# Side-chain replacements in a nanobody against a head-tail adaptor protein

The target was a head-tail adaptor protein, a type of protein that helps join the head of a bacteriophage to its tail. The site addressed by the nanobody (VHH) spanned several β-strands, the surrounding loops and part of a helix, with a mixture of nonpolar, polar and acidic side chains. All structures and binding outcomes here were computed, and none was measured.

Target sequence: MRGIGGNAVADIQVKSITRNEIGEQEVTWISEDTLTGWLDLSGGDSKYTTYNAKVQESTHMFVADYKQLSDMIKAENSRMVVNGQVYDIMLIDDPMGMHEQLEIYLKYTGGQ

Starting nanobody sequence: EVQLVESGGGVVQPGGSLRLSCAASGFTSSFALMYWYRQAAGIERELIATIFNDRRTYYVDSVKGRFTISRDNSENTMYLQMNSLRAEDTGLYYCARRDFGEDLKDYWGQGTLVTVSS

Predicted starting complex, target first:
Amino acid sequence: MRGIGGNAVADIQVKSITRNEIGEQEVTWISEDTLTGWLDLSGGDSKYTTYNAKVQESTHMFVADYKQLSDMIKAENSRMVVNGQVYDIMLIDDPMGMHEQLEIYLKYTGGQ
Amino acid sequence: EVQLVESGGGVVQPGGSLRLSCAASGFTSSFALMYWYRQAAGIERELIATIFNDRRTYYVDSVKGRFTISRDNSENTMYLQMNSLRAEDTGLYYCARRDFGEDLKDYWGQGTLVTVSS
């Protein structure tokens, strides 16, 4: 069944830590999956405090049709690249547990 | 006690319109995502529309252009305006809420029945 469509393609990258020939740690980011969906600003009601700090710190949200993501993809070890811009993944959410949508909360990092 | 209560379902001819309501009570957080799902007999419940606190909306293709989700945060009520109804829109319509209080929690209403028959 077709879902919500999208205006963007997101590349989900997982952090890989290796050591170079002189023993220094090198961080690389390995593409593990892609999603087609909508990149939107994260909205909130500043009148009320949310105790979910990851949602509160988010700047954007990526909303896509549900896709079973690899177990290697965790918010804490992954980032998302959309339209050449790099975002930290703050939370990967499956609303209602219904496997219909992914709602991925993002924090813009300025391309780092 | 938190509650989601749907209303506005009924029997309508093809091409007709209905407006569903979902009243929310007992919630302490105002930041929530709200949804409409529907379920036809013998089929898995499907998401059809999503609305955020800032009233951004998303629709599945099968209802886009015919259904409009909206919310009135001052009355804690979400609506689904359904126009140009078709027989395949027949089903039980559920509202749902993802609440962002102390924990992420999911809530369902009881459902309201929509029957589109000629």
């Amino acid at each position: 069944m077709r879902g919500i469509g999208g205006n963007a393609v997101a590349d989900i990258q997982v952090k890989s830590i290796t050591r170079n020939e002189i023993g220094e740690q090198e961080v690389t980011w390995i593409s593990e999956d892609t999603l087609t969906g909508w990149l939107d600003l994260s909205g909130g009601d500043s009148k009320y405090t949310t105790y979910n700090a990851k949602v509160q710190e988010s700047t954007h949200m990526f909303v896509a049709d549900y896709k079973q993501l690899s177990d290697m993809i965790k918010a804490e070890n992954s980032r998302m690249v959309v339209n050449g811009q790099v975002y930290d993944i703050m939370l990967i959410d499956d609303p209602m547990g219904m496997h219909e949508q992914l709602e991925i909360y993002l924090k813009y990092t300025g391309g780092q | 006690e938190v509650q989601l209560v749907e209303s506005g379902g009924g029997v309508v001819q093809p091409g007709g319109s209905l407006r569903l309501s979902c009243a929310a009570s007992g919630f302490t957080s105002s930041f929530a995502l709200m949804y409409w799902y529907r379920q036809a007999a013998g089929i898995e419940r499907e998401l059809i529309a999503t609305i955020f606190n800032d009233r951004r909306t998303y629709y599945v293709d099968s209802v886009k252009g015919r259904f409009t989700i909206s919310r009135d945060n001052s009355e804690n009520t979400m609506y689904l305006q359904m126009n140009s109804l078709r027989a395949e829109d027949t089903g039980l319509y559920y509202c749902a809420r993802r609440d962002f209080g102390e924990d992420l929690k999911d809530y369902w209403g009881q459902g309201t029945l929509v029957t589109v028959s000629s």

Residues are numbered sequentially along each chain, without an antibody numbering scheme. The starting nanobody met the target through its three binding loops (CDR1, CDR2 and CDR3) and part of its framework. Each design was made from the current lead, initially the starting sequence, and compared with it.

## F31R

Replacing F31 in CDR1 with arginine made the nanobody less likely to bind, by the model. The phenylalanine had rested against target G43 and V55, which offer no charge to pair with an arginine. Lost nonpolar contact was a plausible cause, but the variant could not be placed reliably. The starting sequence remained the current lead.

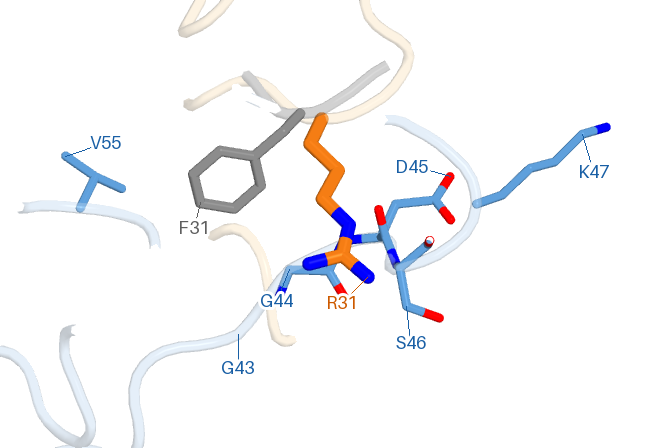
F31R laid onto the earlier design's pose near target G43, D45 and V55, with the old side chain gray, the new one orange and target residues blue. In every panel, a dashed line is a polar contact in that particular model; a bond that most other predictions lack is treated as absent in the text.

## R98S

The model also judged R98S, in CDR3, less likely to bind. Arginine had formed a salt bridge with target D93. Serine is short and uncharged, so it presumably gave up that pairing, although its position was too uncertain to show this. R98 was retained.

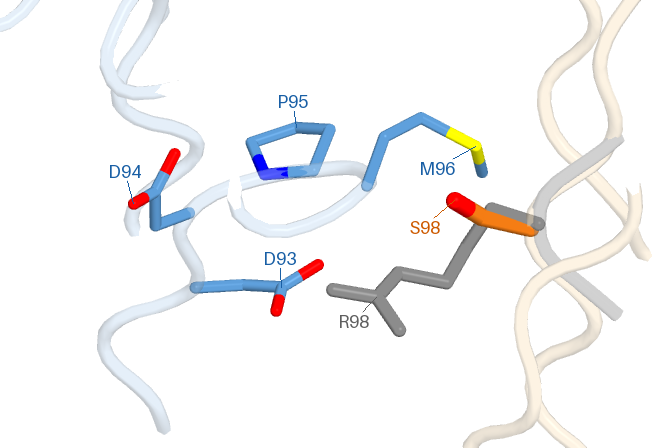
R98S beside target D93, D94, P95 and M96.

## Y35V

With Y35V in CDR1, predicted binding became less likely, and the design was set aside. The tyrosine had lain against target P95 and M96 while hydrogen-bonding to target E103. No dependable structure emerged for the variant, but valine has neither the reach nor the hydroxyl to be expected to fill both roles.

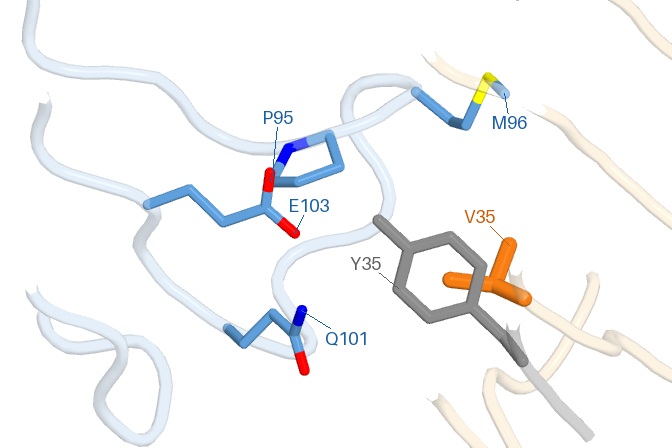
Y35V with target P95, M96, Q101 and E103.

## L104N

The CDR3 replacement L104N lowered the modelled likelihood of binding and was not kept. Leucine had only grazed target N52, L91 and D93, and the variant's placement was uncertain, so the contacts did not explain the decline.

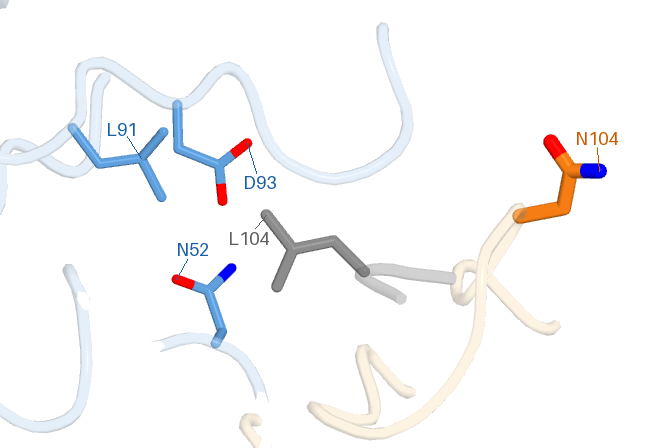
L104N laid onto the earlier design's pose, near target N52, L91 and D93.

## G101L

G101L, also in CDR3, left the nanobody about as likely to bind, by the model. Glycine had made marginal contact with target T50, Y51 and N52, and the much larger leucine still only skimmed T50 and N52. Nearby, binder F100 exchanged a backbone hydrogen bond to target T50 for one to target N52, and binder E102 lost contact with target Y51. The added bulk appeared to rearrange contacts without net benefit, and the current lead stood.

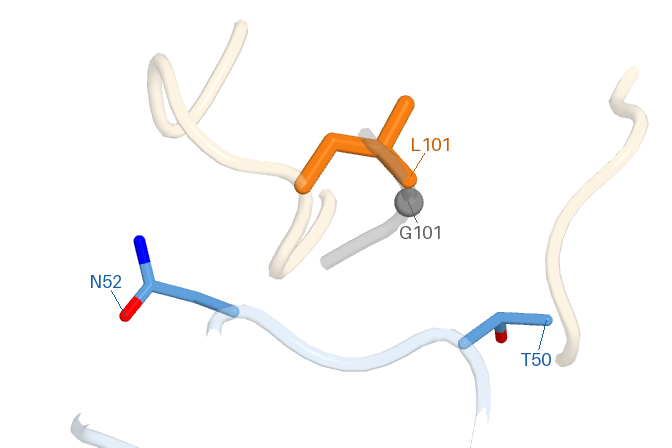
G101L next to target T50 and N52.

## S30D

The design carrying S30D in CDR1 was more likely to bind, by the model. Serine had scarcely reached target Y48, whereas aspartate settled against this loop tyrosine. Elsewhere, binder R56 gained contact with target S42, and binder D106 lost its hydrogen bond to the backbone of target M96. Closer engagement of the Y48 loop may have accounted for the gain. This design became the current lead.

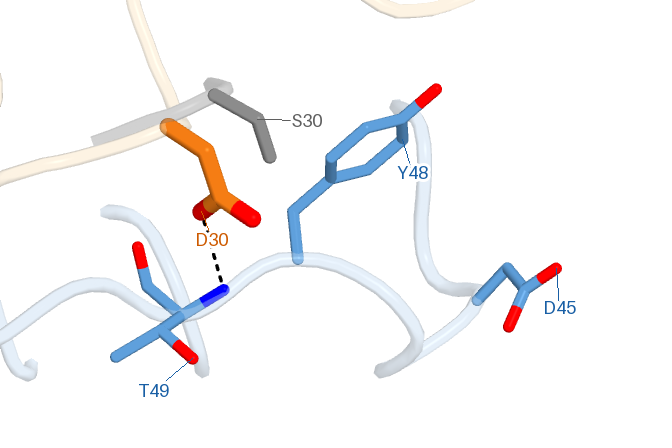
S30D with target D45, Y48 and T49.

## F31M

Methionine at CDR1 position 31 made predicted binding less likely. In the current lead, F31 nestled against target Y48, T50 and V55, while the methionine merely brushed target G43 and G44. Together with F31R, this suggested that the position needed more than a long or nonpolar side chain, perhaps the broad, rigid face of a ring. F31 stayed.

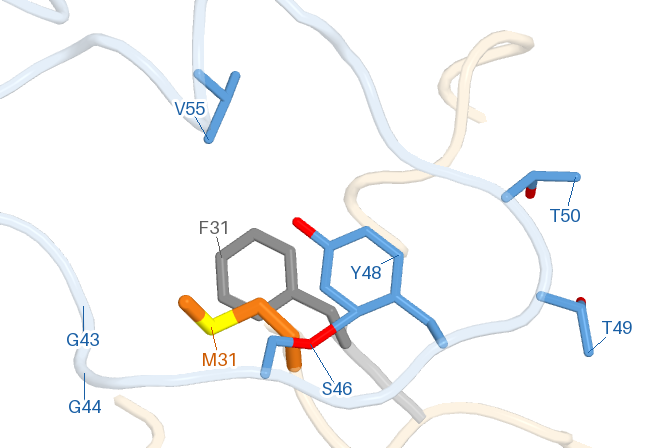
F31M among target G43, G44, Y48, T50 and V55.

## R98M

By the model, R98M in CDR3 was far less likely to bind, and it was dropped. The arginine had leaned on target D93 and P95 and formed a salt bridge with D93. Methionine preserves much of that length but none of the charge. The variant had no trustworthy placement, yet the declines with both serine and methionine pointed to a need for the positively charged group.

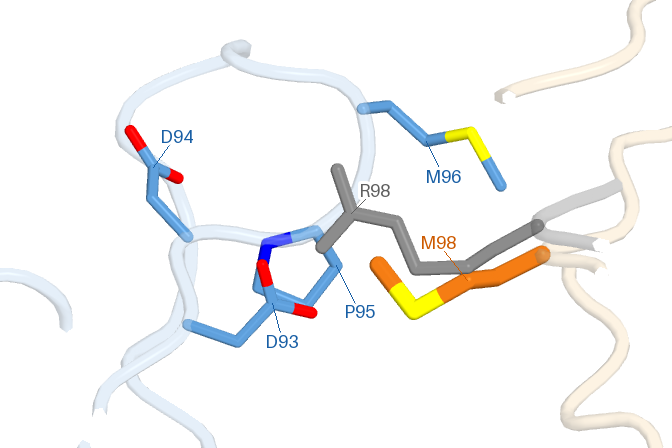
R98M near target D93, D94, P95 and M96.

## F52L

F52L in CDR2 made the nanobody far more likely to bind, by the model. Both side chains contacted target M61, on a strand. With leucine present, binder Y35 gained contact with target E103 and binder Y58 with target I4, while binder F31, N53 and R56 lost contacts with target T50, Y48 and S42, respectively.

A smaller nonpolar side chain may have let the nanobody seat differently against the strands, though these mixed changes did not explain the size of the gain. The current lead now carried S30D/F52L.

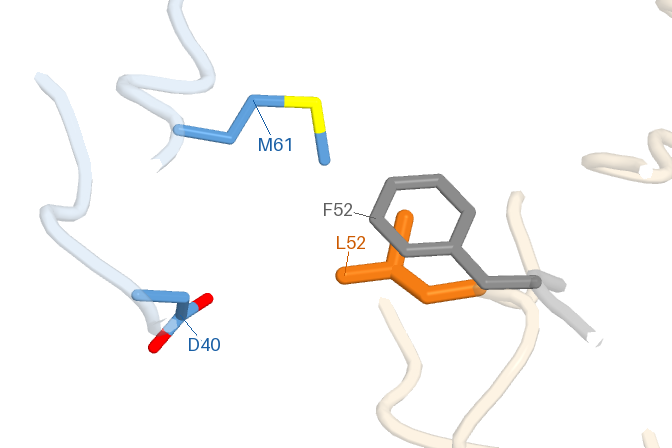
F52L beside target D40 and M61.

## E102D

Shortening a CDR3 side chain with E102D left the predicted likelihood of binding essentially unchanged. Glutamate had rested on target Y51, which aspartate hardly reached. Binder F31 regained target T50, while binder D30 and F31 both lost target Y48. Close contact between position 102 and that Y51 ring therefore seemed dispensable. The replacement was not carried forward.

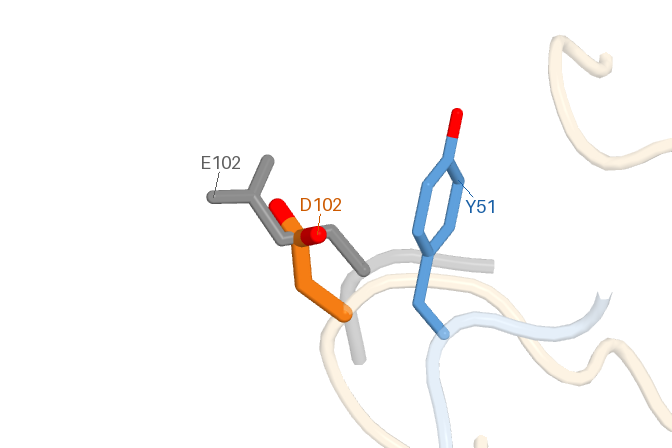
E102D next to target Y51.

## Y59S

The model found Y59S, in CDR2, about as likely to bind as the current lead. Tyrosine and serine alike lay at the fringe of target G3 and I4, and binder F31 traded target Y48 for target T50. The ring apparently contributed little to the interface, but removing it brought no advantage, so Y59 remained.

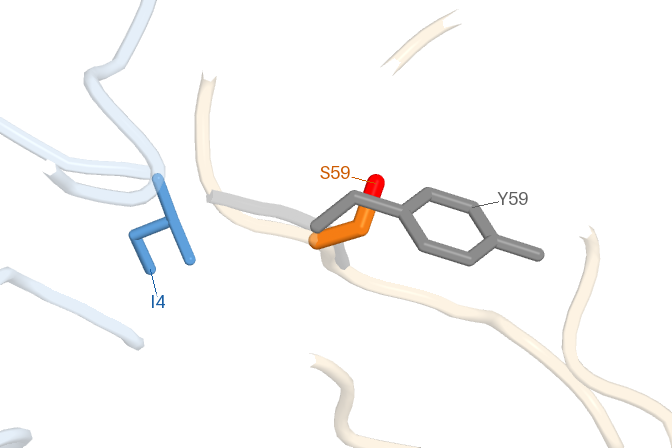
Y59S near target I4.

## D106Y

Binding became far less likely, by the model, with D106Y in CDR3. The aspartate had sat against target M96, which was also surrounded by binder Y35, Y37, A96 and W108. A tyrosine may have been too bulky for this crowded spot, although there was no reliable structure to confirm a clash. The current lead was unchanged.

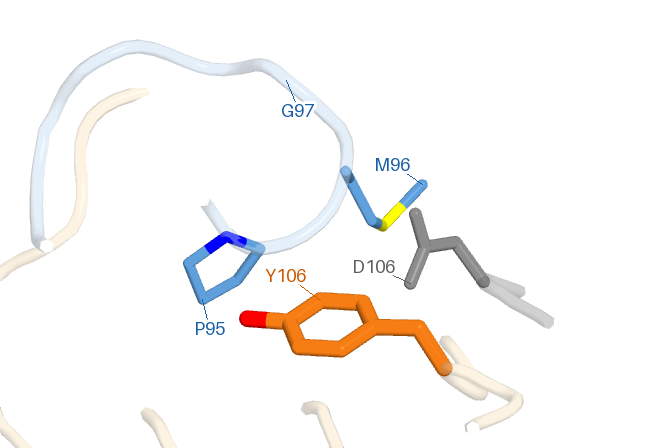
D106Y with target P95, M96 and G97.

## E102I

E102I in CDR3 gave a design that was less likely to bind in the prediction, and it was discarded. Isoleucine preserved the contact with target Y51, while binder Y58 lost its contact with target I4. Since aspartate had been tolerated with less contact, acidity or polarity may have mattered more here than covering the target's ring.

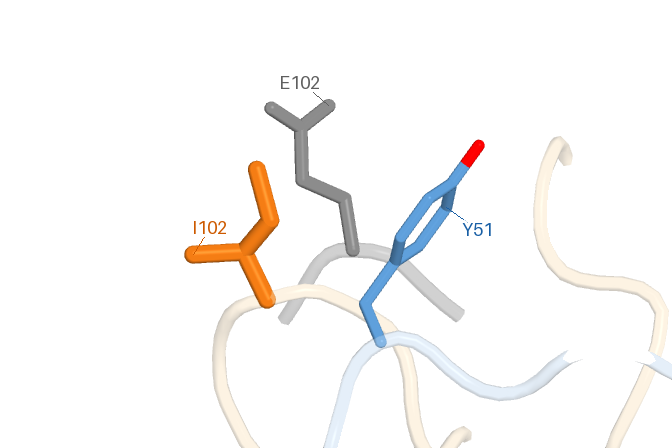
E102I beside target Y51.

## D106P

Proline at CDR3 position 106 reduced the modelled likelihood of binding. Like aspartate, it lay against target M96, and binder K64 gained a hydrogen bond to the backbone of target I4. However, binder F31, Y35 and Y58 lost close contacts with target V55, E103 and I4, respectively. Proline restricts the backbone and may have shifted the fit across the interface. D106 was kept.

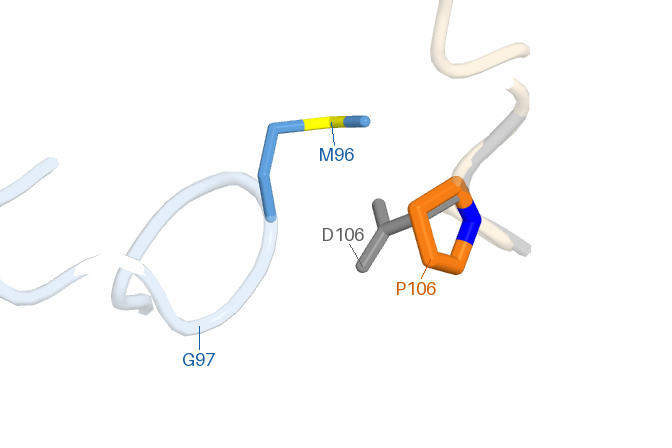
D106P near target M96 and G97.

## Y58R

The CDR2 replacement Y58R left the nanobody far less likely to bind, by the model. Tyrosine had contacted target I4, W38 and V63 and hydrogen-bonded to target D40. Arginine still reached I4 and W38 and made a salt bridge with D40, but lost V63. The new charge pair apparently could not make up for an aromatic ring in this largely nonpolar patch, where burying a charge would be costly. The tyrosine stayed.

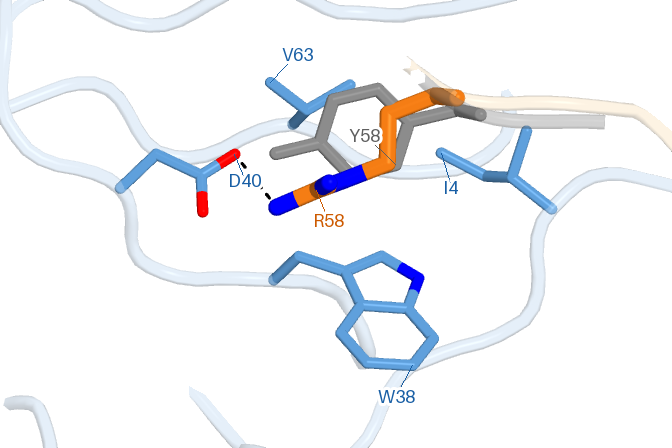
Y58R among target I4, W38, D40 and V63.

## Y35L

With leucine at CDR1 position 35, the design was predicted to be far less likely to bind and was not adopted. Leucine kept the contact with target M96 but lost target P95 and E103, including the hydrogen bond. Binder L33 picked up both of those target residues and binder L104 gained target N52, while binder Y58 lost target I4. As with valine, a purely nonpolar side chain seemed unable to stand in for a ring bearing a hydroxyl.

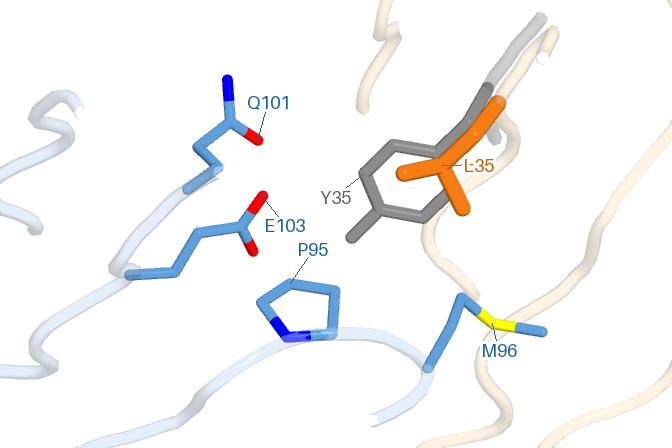
Y35L with target P95, M96, Q101 and E103.

## R56F

R56F in CDR2 made the nanobody more likely to bind, by the model. Arginine had contacted target D40 and formed a salt bridge with it. Phenylalanine gave up the charge pair but lay across both D40 and the neighbouring target L41. In CDR1, binder D30 and F31 gained hydrogen bonds to the backbone of target T49, and F31 regained target T50.

Salt bridges must repay the cost of shedding water, so this one may have been worth less than broader contact with the strand and a closer CDR1 fit. The replacement joined the current lead.

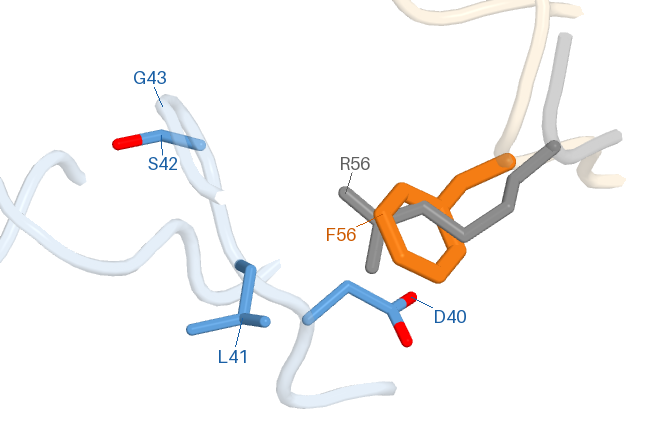
R56F beside target D40, L41, S42 and G43.

## The final design: S30D/F52L/R56F

The best design overall combined S30D/F52L/R56F. By the model, it was far more likely to bind than the starting nanobody, and its interface was predicted with confidence.

Final nanobody sequence: EVQLVESGGGVVQPGGSLRLSCAASGFTSDFALMYWYRQAAGIERELIATILNDRFTYYVDSVKGRFTISRDNSENTMYLQMNSLRAEDTGLYYCARRDFGEDLKDYWGQGTLVTVSS

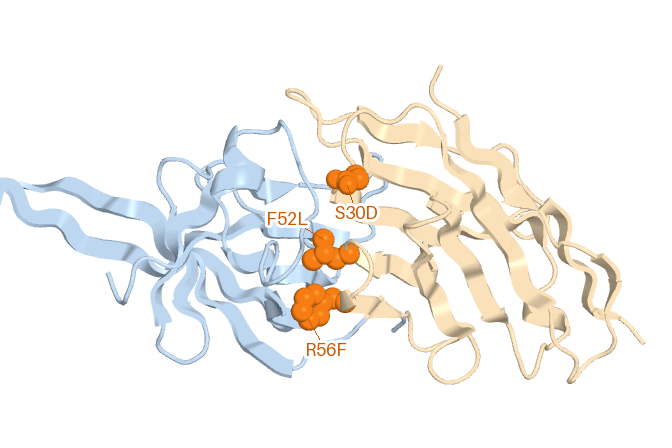
The whole final complex, with the target pale blue, the binder pale orange and the side chains of S30D/F52L/R56F as orange spheres.

## What this target wants from a binder

Around target P95 and M96, the predictions favored a largely nonpolar enclosure with specific polar partners. Binder Y35 supplied a ring and a hydrogen bond to target E103, and binder R98 supplied a positive charge for target D93. Binder Y37, A96 and W108 also lined this region, though they were never varied.

Along the target's strands, the preferred binder residues were tyrosine at 58, facing target I4, W38, D40 and V63; leucine over phenylalanine at 52, against target M61; and phenylalanine over arginine at 56, across target D40 and L41. At both 56 and 58, an aromatic ring fared better than an arginine paired with target D40. Near target Y48 and V55, the model favored aspartate at binder position 30 and phenylalanine at 31.

The predictions argued against removing the binder's rings at 31, 35 or 58, neutralizing R98, or placing tyrosine or proline at 106. They also disfavored isoleucine at 102 and asparagine at 104. The peripheral binder replacements Y59S, G101L and E102D were tolerated but offered no predicted gain.